Scientist: The target is the cell division protein SepF, from the TACK group.

Target sequence: MKASPLNELSDVDYVKEEVSTGNIVILKITPLARKSFDDTKKAIHELSEFVAGIDGDIARLGEERIVVAPSGVKIWREKAGRGSG

Starting binder: SKEREAARKLLGLSEEEFEELVKVLIAKASGKMSDEEFLKAIARVNKLIKEKNPNAELEVAFLVDKDGKPFVLIVDGKGNVIRLELEDYSFNQ

Folding the sequences together gives this model.
């Protein structure tokens, strides 16, 4: 399990690599969010597609962080019945 | 264990309140709790943690690993992460 800052869009490559090896990454998104809302959206979208492809999961953790989970790991949310898996 | 006691104190829970959290995790792990029941139970626990820590920048995530074993991540405002697994939560056996 690793904690990492998201300083620029290309940092998603490191996150994908760590998650591919089975690590959970706690990603602080505020460094990039302060510089570029658009790049932050792109990063989260890219990570979302990535985890969907490996049967992992991704979820917001407070206002400053996201959790990116590897294959087979699920993050439980209060939103039962929403249809998102 | 030391990790269990540290987690309980960090979450601001009494021993009884922490035991209820552990019971929820055990019930989920043993298949005695439906997904819907689990979501409701962790929602209550999260609310309690927030009430006990109204000014703390403390975030808690409930996860299940690929083997179906629940665990908890506790993240403080500085980004320090504590991972608590079922065996760290168990009462003395």
């Amino acid at each position: 399990m690793k904690a990492s800052p998201l300083n620029e869009l290309s940092d998603v490559d490191y996150v994908k690599e760590e998650v591919s090896t089975g690590n959970i990454v706690i990603l602080k998104i505020t460094p990039l969010a302060r510089k570029s809302f658009d790049d932050t959206k792109k990063a989260i979208h890219e990570l979302s597609e990535f985890v969907a492809g490996i049967d992992g999961d991704i979820a917001r953790l407070g206002e400053e962080r996201i959790v990116v989970a590897p294959s087979g790991v699920k993050i439980w949310r209060e939103k039962a019945g929403r249809g998102s898996g | 264990s030391k990790e269990r006691e540290a987690a309980r104190k960090l979450l601001g829970l009494s021993e009884e309140e922490f035991e209820e959290l552990v019971k929820v995790l055990i019930a989920k792990a043993s298949g005695k709790m439906s997904d819907e029941e689990f979501l409701k139970a962790i929602a209550r626990v999260n609310k309690l943690i927030k009430e006990k820590n109204p000014n703390a920048e403390l975030e808690v995530a409930f996860l299940v690993d690929k083997d179906g074993k629940p665990f908890v991540l506790i993240v403080d405002g500085k980004g320090n992460v504590i991972r608590l697994e079922l065996e760290d939560y168990s009462f003395n056996q």

Colleague: All the structures and binding outcomes here are computed predictions, with no measured affinities behind them.

Scientist: What happens when the binder takes K28W, A61D, F71M and G79K?

Colleague: It underperforms badly in silico, so the starting design stays as the parent. Binder K28 originally rests against target W76, and binder F71 against target I24. The variant has no reliable placement, so its contacts cannot tell us which replacement is responsible.

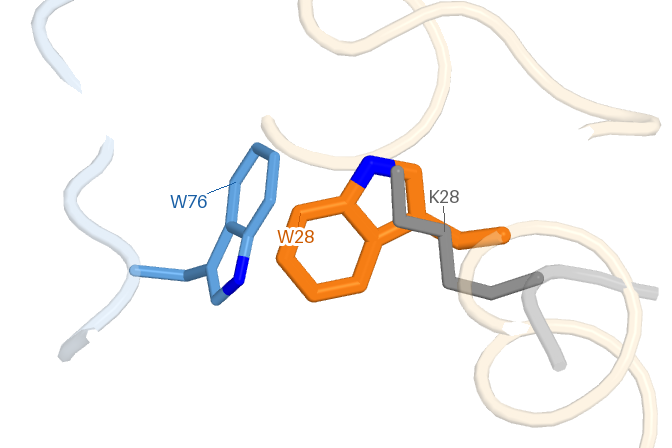
Binder replacement K28W near target W76, overlaid on the parent's pose, with the old side chain gray, the new one orange and target residues blue. These views use one predicted model apiece and draw its polar contacts as dashes; the text counts only contacts that most of the models share.

Scientist: What about V60E, in the binder's first strand, with K66L in the following loop?

Colleague: The pair is predicted to bind far more weakly. In the parent, V60 grazes target L61 and K66 lies against target G72, but the variant's position is uncertain. A charge near that leucine may be costly, though neither replacement is tested alone.

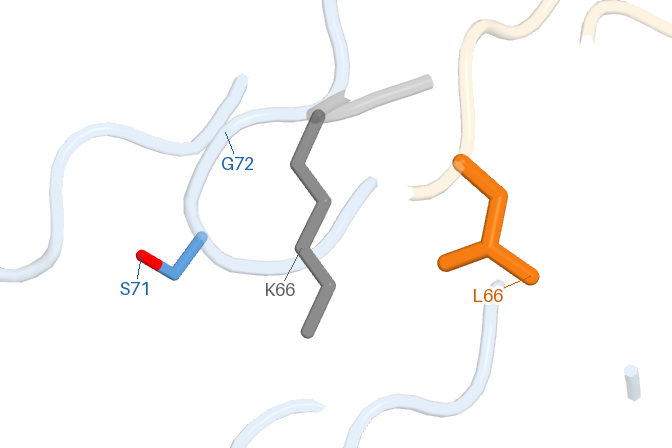
K66L overlaid on the parent's pose, with target S71 and G72.

Scientist: Suppose the next step combines L39I and V75E.

Colleague: Predicted binding is about unchanged, and the parent stays. Binder residue 39 moves from target W76 to E78. Binder V75 sits against target I26, L61 and R65; the glutamate keeps I26, reaches A3 and forms a salt bridge with R65. Binder E59 also pairs with that arginine, but binder I42 leaves target W76, so gains and losses may cancel.

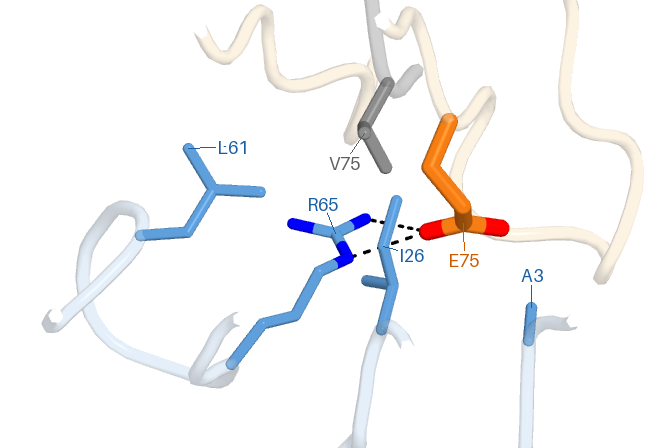
V75E with target A3, I26, L61 and R65.

Scientist: And L39I with F71H, in the second strand?

Colleague: The modelled interface deteriorates. This time binder I39 stays against target W76, while H71 loses the phenylalanine's contact with target I24. A smaller, more polar ring probably suits that hydrophobic side chain less well. Since L39I also appears in the neutral step, F71H is the likelier cause.

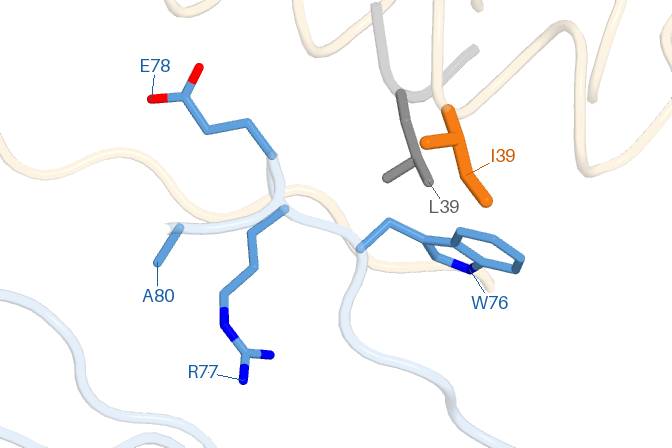
L39I with target W76, R77, E78 and A80.

Scientist: How do D35F in the third helix and G79L in the third strand fare?

Colleague: They are predicted to impair binding. Binder residue 35 trades target W76 for E78, putting a hydrophobic ring beside a charge. L79 reaches target A3, S4 and K28, which the glycine does not properly engage, but binder L63 loses target V73. The added contacts may not repay that disturbance.

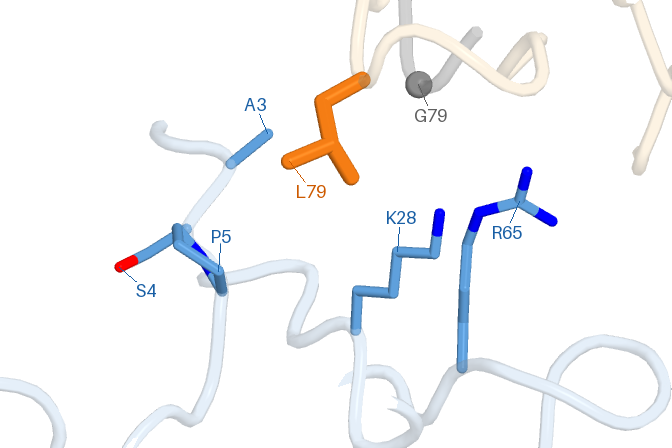
G79L with target A3, S4, P5, K28 and R65.

Scientist: What do E59Q and D76E do?

Colleague: This variant is expected to be a weaker binder. Binder Q59 keeps target L61 and hydrogen-bonds to the backbone of target G62, while binder residue 76 only brushes target R65 either way. Farther off, binder L39 and I42 lose target W76. That loss may matter, though the local contacts do not explain it.

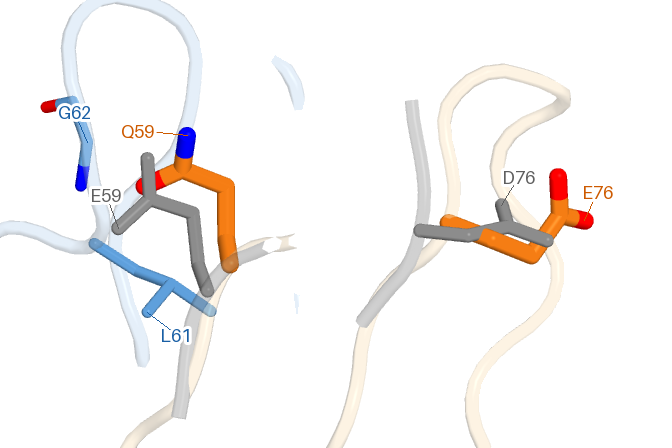
E59Q and D76E with target L61 and G62.

Scientist: Take A43R in the third helix, together with L73W in the second strand.

Colleague: The design underperforms by a wide margin in silico. Binder A43 normally meets target E78, and binder L73 meets target M1. An arginine could in principle pair with the glutamate, but no dependable complex emerges. Either larger side chain might crowd its surroundings.

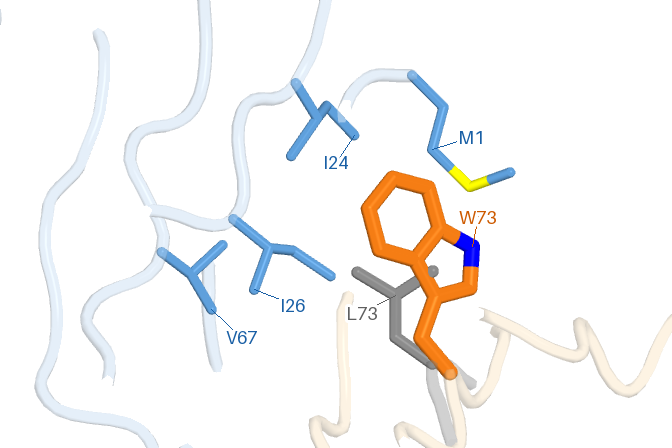
L73W with target M1, I24, I26 and V67.

Scientist: What if F38 and E59 both change, as F38K and E59K?

Colleague: Predicted binding is much weaker, and the binder has no well-defined position. F38K removes an aromatic partner of target W76. E59K reverses a charge beside target L61 and G62, within reach of target R65. Both are plausible liabilities, and this step cannot separate them.

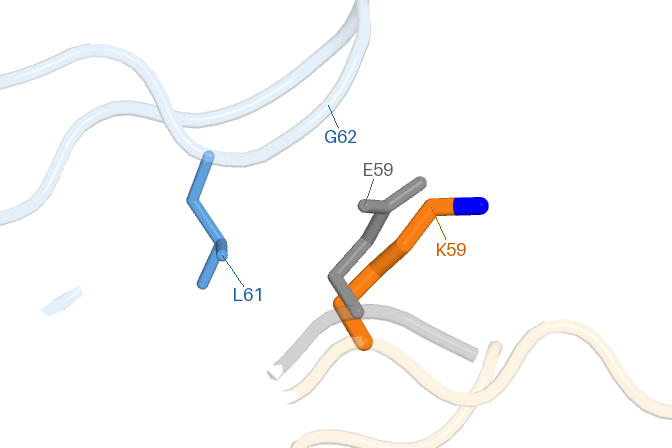
E59K with target L61 and G62.

Scientist: Next come N46Q, L58Y, F62G and K69R. What is the result?

Colleague: The set outperforms the parent in silico and takes its place. Binder G62 keeps the backbone hydrogen bond to target W76, which needs no side chain. That tryptophan now meets binder L25 and A29 instead of L39 and I42, and binder L63 gains a hydrogen bond to it. Removing the phenylalanine may let it settle differently. The other replacements make little or no target contact, but could still contribute.

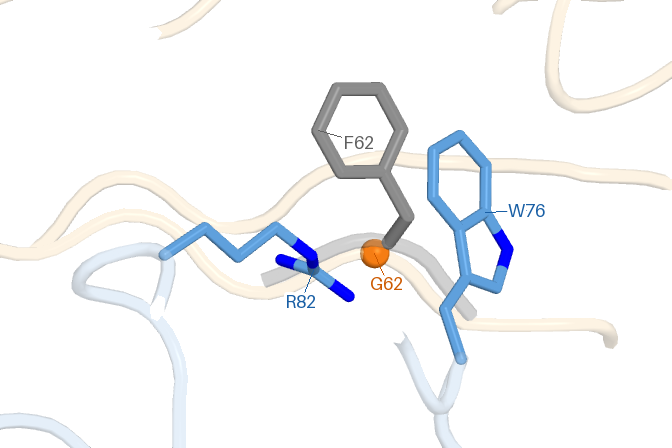
F62G with target W76 and R82.

Scientist: On that new parent, what do L63F and F71I give?

Colleague: The modelled interface deteriorates sharply, leaving no trustworthy arrangement. In the parent, binder L63 nestles against target V73 and I75, and binder F71 covers target I24. Both replacements remain hydrophobic, which suggests that shape matters on this surface too.

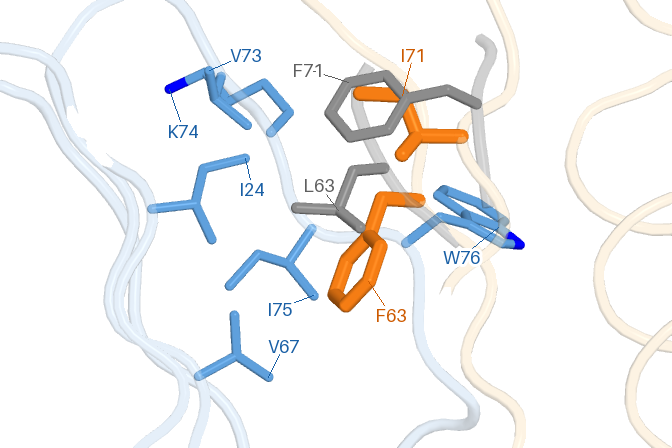
L63F and F71I with target I24, V67, V73, K74, I75 and W76.

Scientist: How about L25V in the second helix and G77S in a loop?

Colleague: They are predicted to impair binding severely. The shorter V25 no longer reaches target W76, which also loses its hydrogen bond with binder L63 and its contact with binder L86. Binder S77 keeps the glycine's backbone hydrogen bond to target R65. The visible damage centres on the tryptophan, though the serine could add strain.

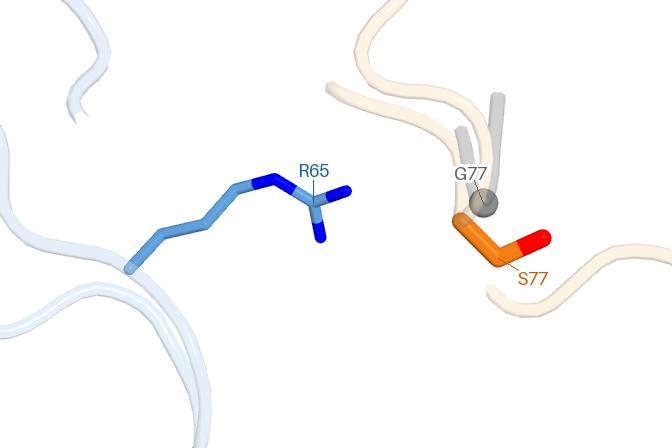
G77S with target R65.

Scientist: And V24I in the second helix, with V60M?

Colleague: This design is predicted to bind more tightly and becomes the parent. Binder residue 24 makes no lasting target contact before or after. Where V60 only skims the target, the longer M60 lies against target A80 and G81 and forms a backbone hydrogen bond with G81. Holding the target's tail may help, though I24 could act within the binder.

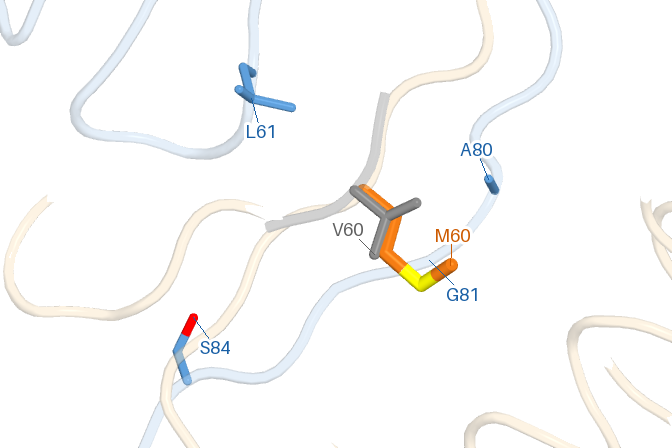
V60M with target L61, A80, G81 and S84.

Scientist: What follows from A56F, Y58L, G62R and L73I?

Colleague: A much weaker binder is expected, and the pose shifts. Binder R62 touches target W76 and forms a salt bridge with target E78, while I73 adds target I26. However, binder L25 and K28 lose the tryptophan, and L58 gives up the tyrosine's hydrogen bonds to target R82 and G83. The arginine may occupy room the tryptophan needs.

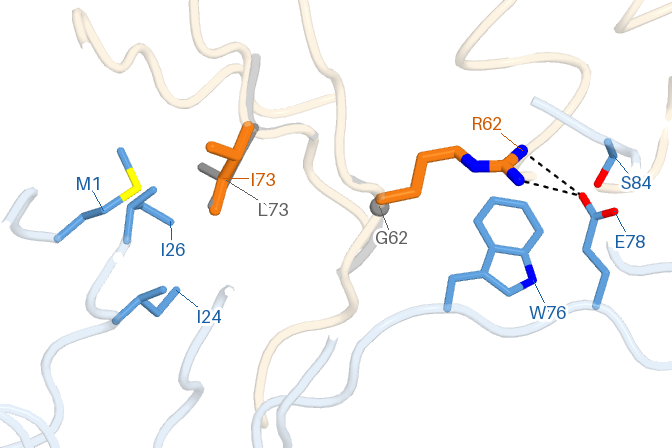
G62R and L73I with target M1, I24, I26, W76, E78 and S84.

Scientist: What about the helix replacements K28R and I42L?

Colleague: The modelled interface improves, and both are carried forward. Like the lysine, binder R28 lies against target W76 and forms a salt bridge with E78. L42 gives up contact with target A80, while binder D35 gains a hydrogen bond to the backbone of target K79 and binder L63 regains target V73. Arginine's flat, charged end may suit a tryptophan and glutamate together, but its effect is not isolated.

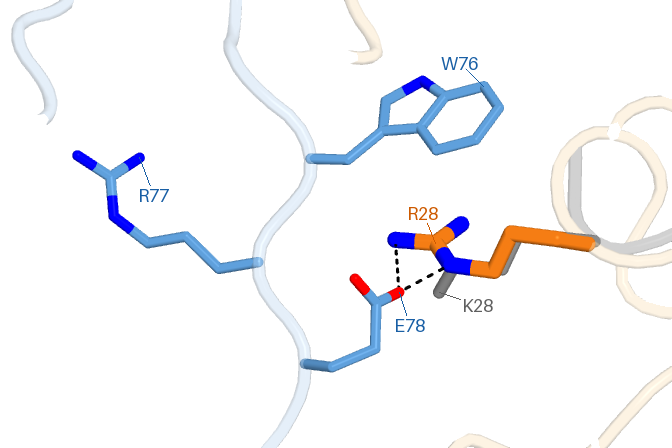
K28R with target W76, R77 and E78.

Scientist: Suppose we add K40L, M60E, D65E and F71Y.

Colleague: That variant falls far behind in silico, with no credible binding position. In this parent, binder M60 only grazes target L61, D65 skims target G72 and V73, and K40 has no stable target contact. F71Y adds a hydroxyl near target I24. Glutamate at binder position 60 again accompanies a large drop, which is suggestive without proving it responsible.

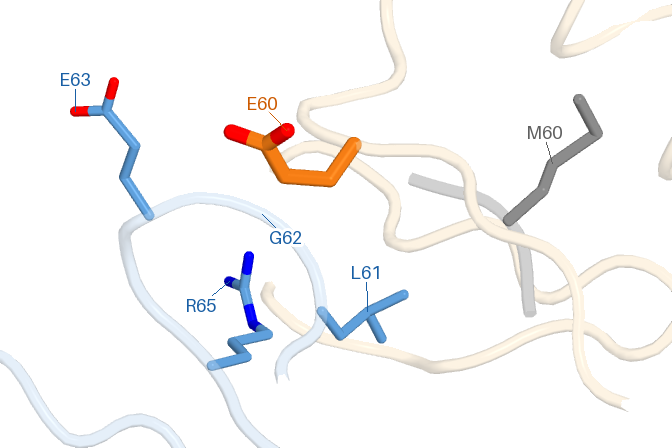
M60E overlaid on the parent's pose, with target L61, G62, E63 and R65.

Scientist: How does the binder respond to the strand replacements L63V and V81S?

Colleague: It is predicted to bind more weakly. Binder V63 loses the leucine's close fit with target V73 and I75, along with the hydrogen bond to target W76. S81 only brushes target M1, where valine makes firm contact. Both side chains shrink, probably leaving hydrophobic surface poorly covered.

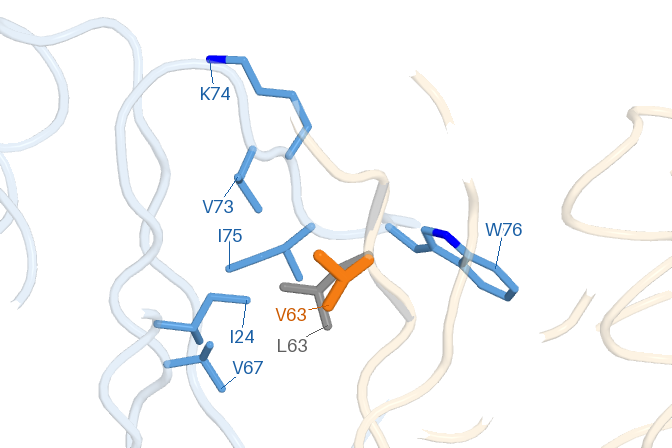
L63V with target I24, V67, V73, K74, I75 and W76.

Scientist: And R28Y, F38H, V75D and V81Y?

Colleague: Predicted binding drops steeply, and the binder shifts. Y28 keeps target W76 but loses the salt bridge to E78. H38 hydrogen-bonds to that glutamate but leaves the tryptophan. Binder D75 loses target I26 and R65, which Y81 now contacts instead of M1. Charge alone seems an unlikely explanation at position 75, since glutamate is tolerated there in an earlier step.

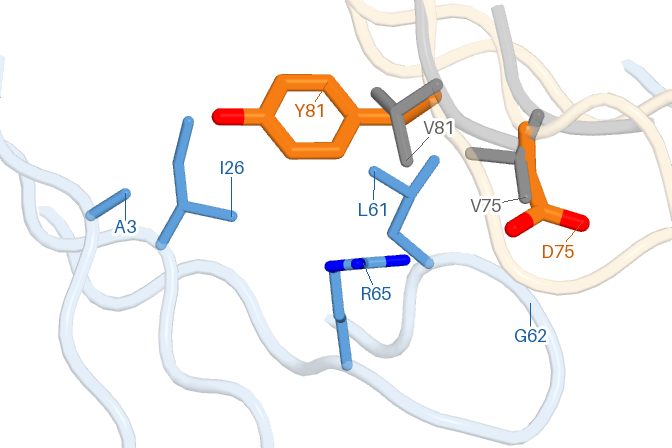
V75D and V81Y with target A3, I26, L61, G62 and R65, the old binder overlaid on the new pose.

Scientist: What do F38Y and L73I do?

Colleague: The design performs about level with the parent in silico, so neither is kept. Binder Y38 preserves the contacts with target W76 and E78, and I73 keeps target M1 while adding I26. Both retain the original side chain's general character. This also suggests L73I is not the main problem in its earlier combination.

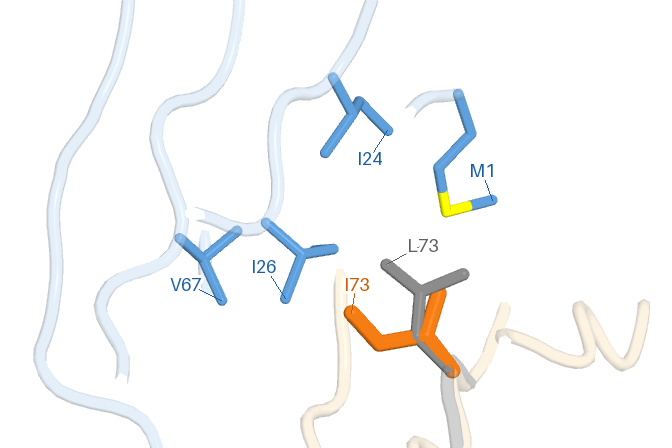
L73I with target M1, I24, I26 and V67.

Scientist: What about L21Y, R28E, G62I and K66G?

Colleague: They are predicted to impair binding greatly. Binder E28 hydrogen-bonds to target W76 but cannot form a salt bridge with target E78. I62 presses against the tryptophan, while binder F38 loses both target residues. G66 loosens contact with target G72, and Y21 stays clear of the target. Charge reversal and crowding at position 62 are both plausible causes.

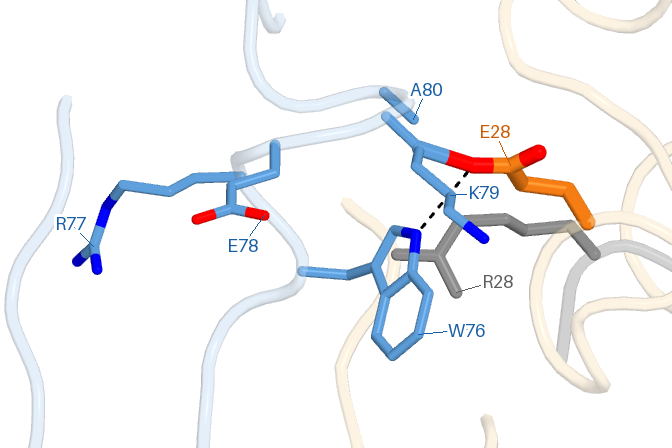
R28E with target W76, R77, E78, K79 and A80.

Scientist: Which design comes out best overall?

Colleague: The one carrying V24I, K28R, I42L, N46Q, L58Y, V60M, F62G and K69R. It is expected to be a much stronger binder than the start, and its interface is confidently modelled.

Final binder: SKEREAARKLLGLSEEEFEELVKILIARASGKMSDEEFLKALARVQKLIKEKNPNAEYEMAGLVDKDGRPFVLIVDGKGNVIRLELEDYSFNQ

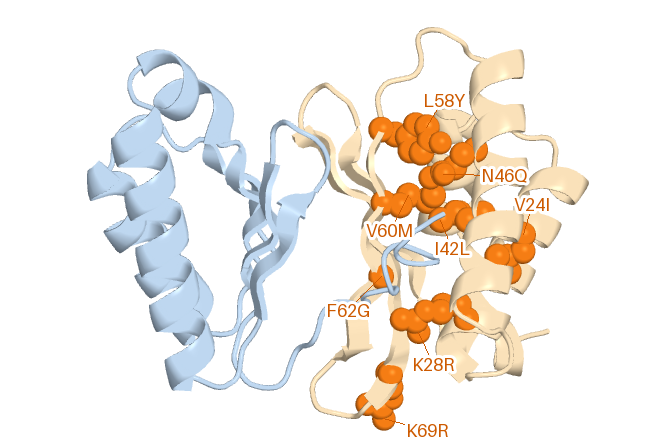
The whole final complex, with the target pale blue, the binder pale orange and side chains that differ from the start as orange spheres.

Scientist: So what does this target want from a binder?

Colleague: The predictions favor a strand running alongside the target's V73 to W76 stretch, with backbone hydrogen bonds from binder G62 and V64 to target W76 and K74. Around the tryptophan, they favor glycine at binder position 62, leucine at 25, phenylalanine or tyrosine at 38, and a positive residue at 28 that also reaches target E78.

On the binder's sheet, they favor well-fitted hydrophobic side chains: L63 against target V73 and I75, F71 against target I24, and V81 with leucine or isoleucine at 73 against target M1. Near target L61 and R65, the best design keeps binder E59, V75 and G77, and glutamate appears tolerable at 75.

The predictions argue against putting bulk back at binder position 62, losing the positive charge at 28, placing glutamate at 60, or replacing L63 or F71. Extra contacts, even a salt bridge, bring no predicted gain in the steps that disturb the surroundings of target W76. Since every step combines replacements, these preferences for single positions remain inferences.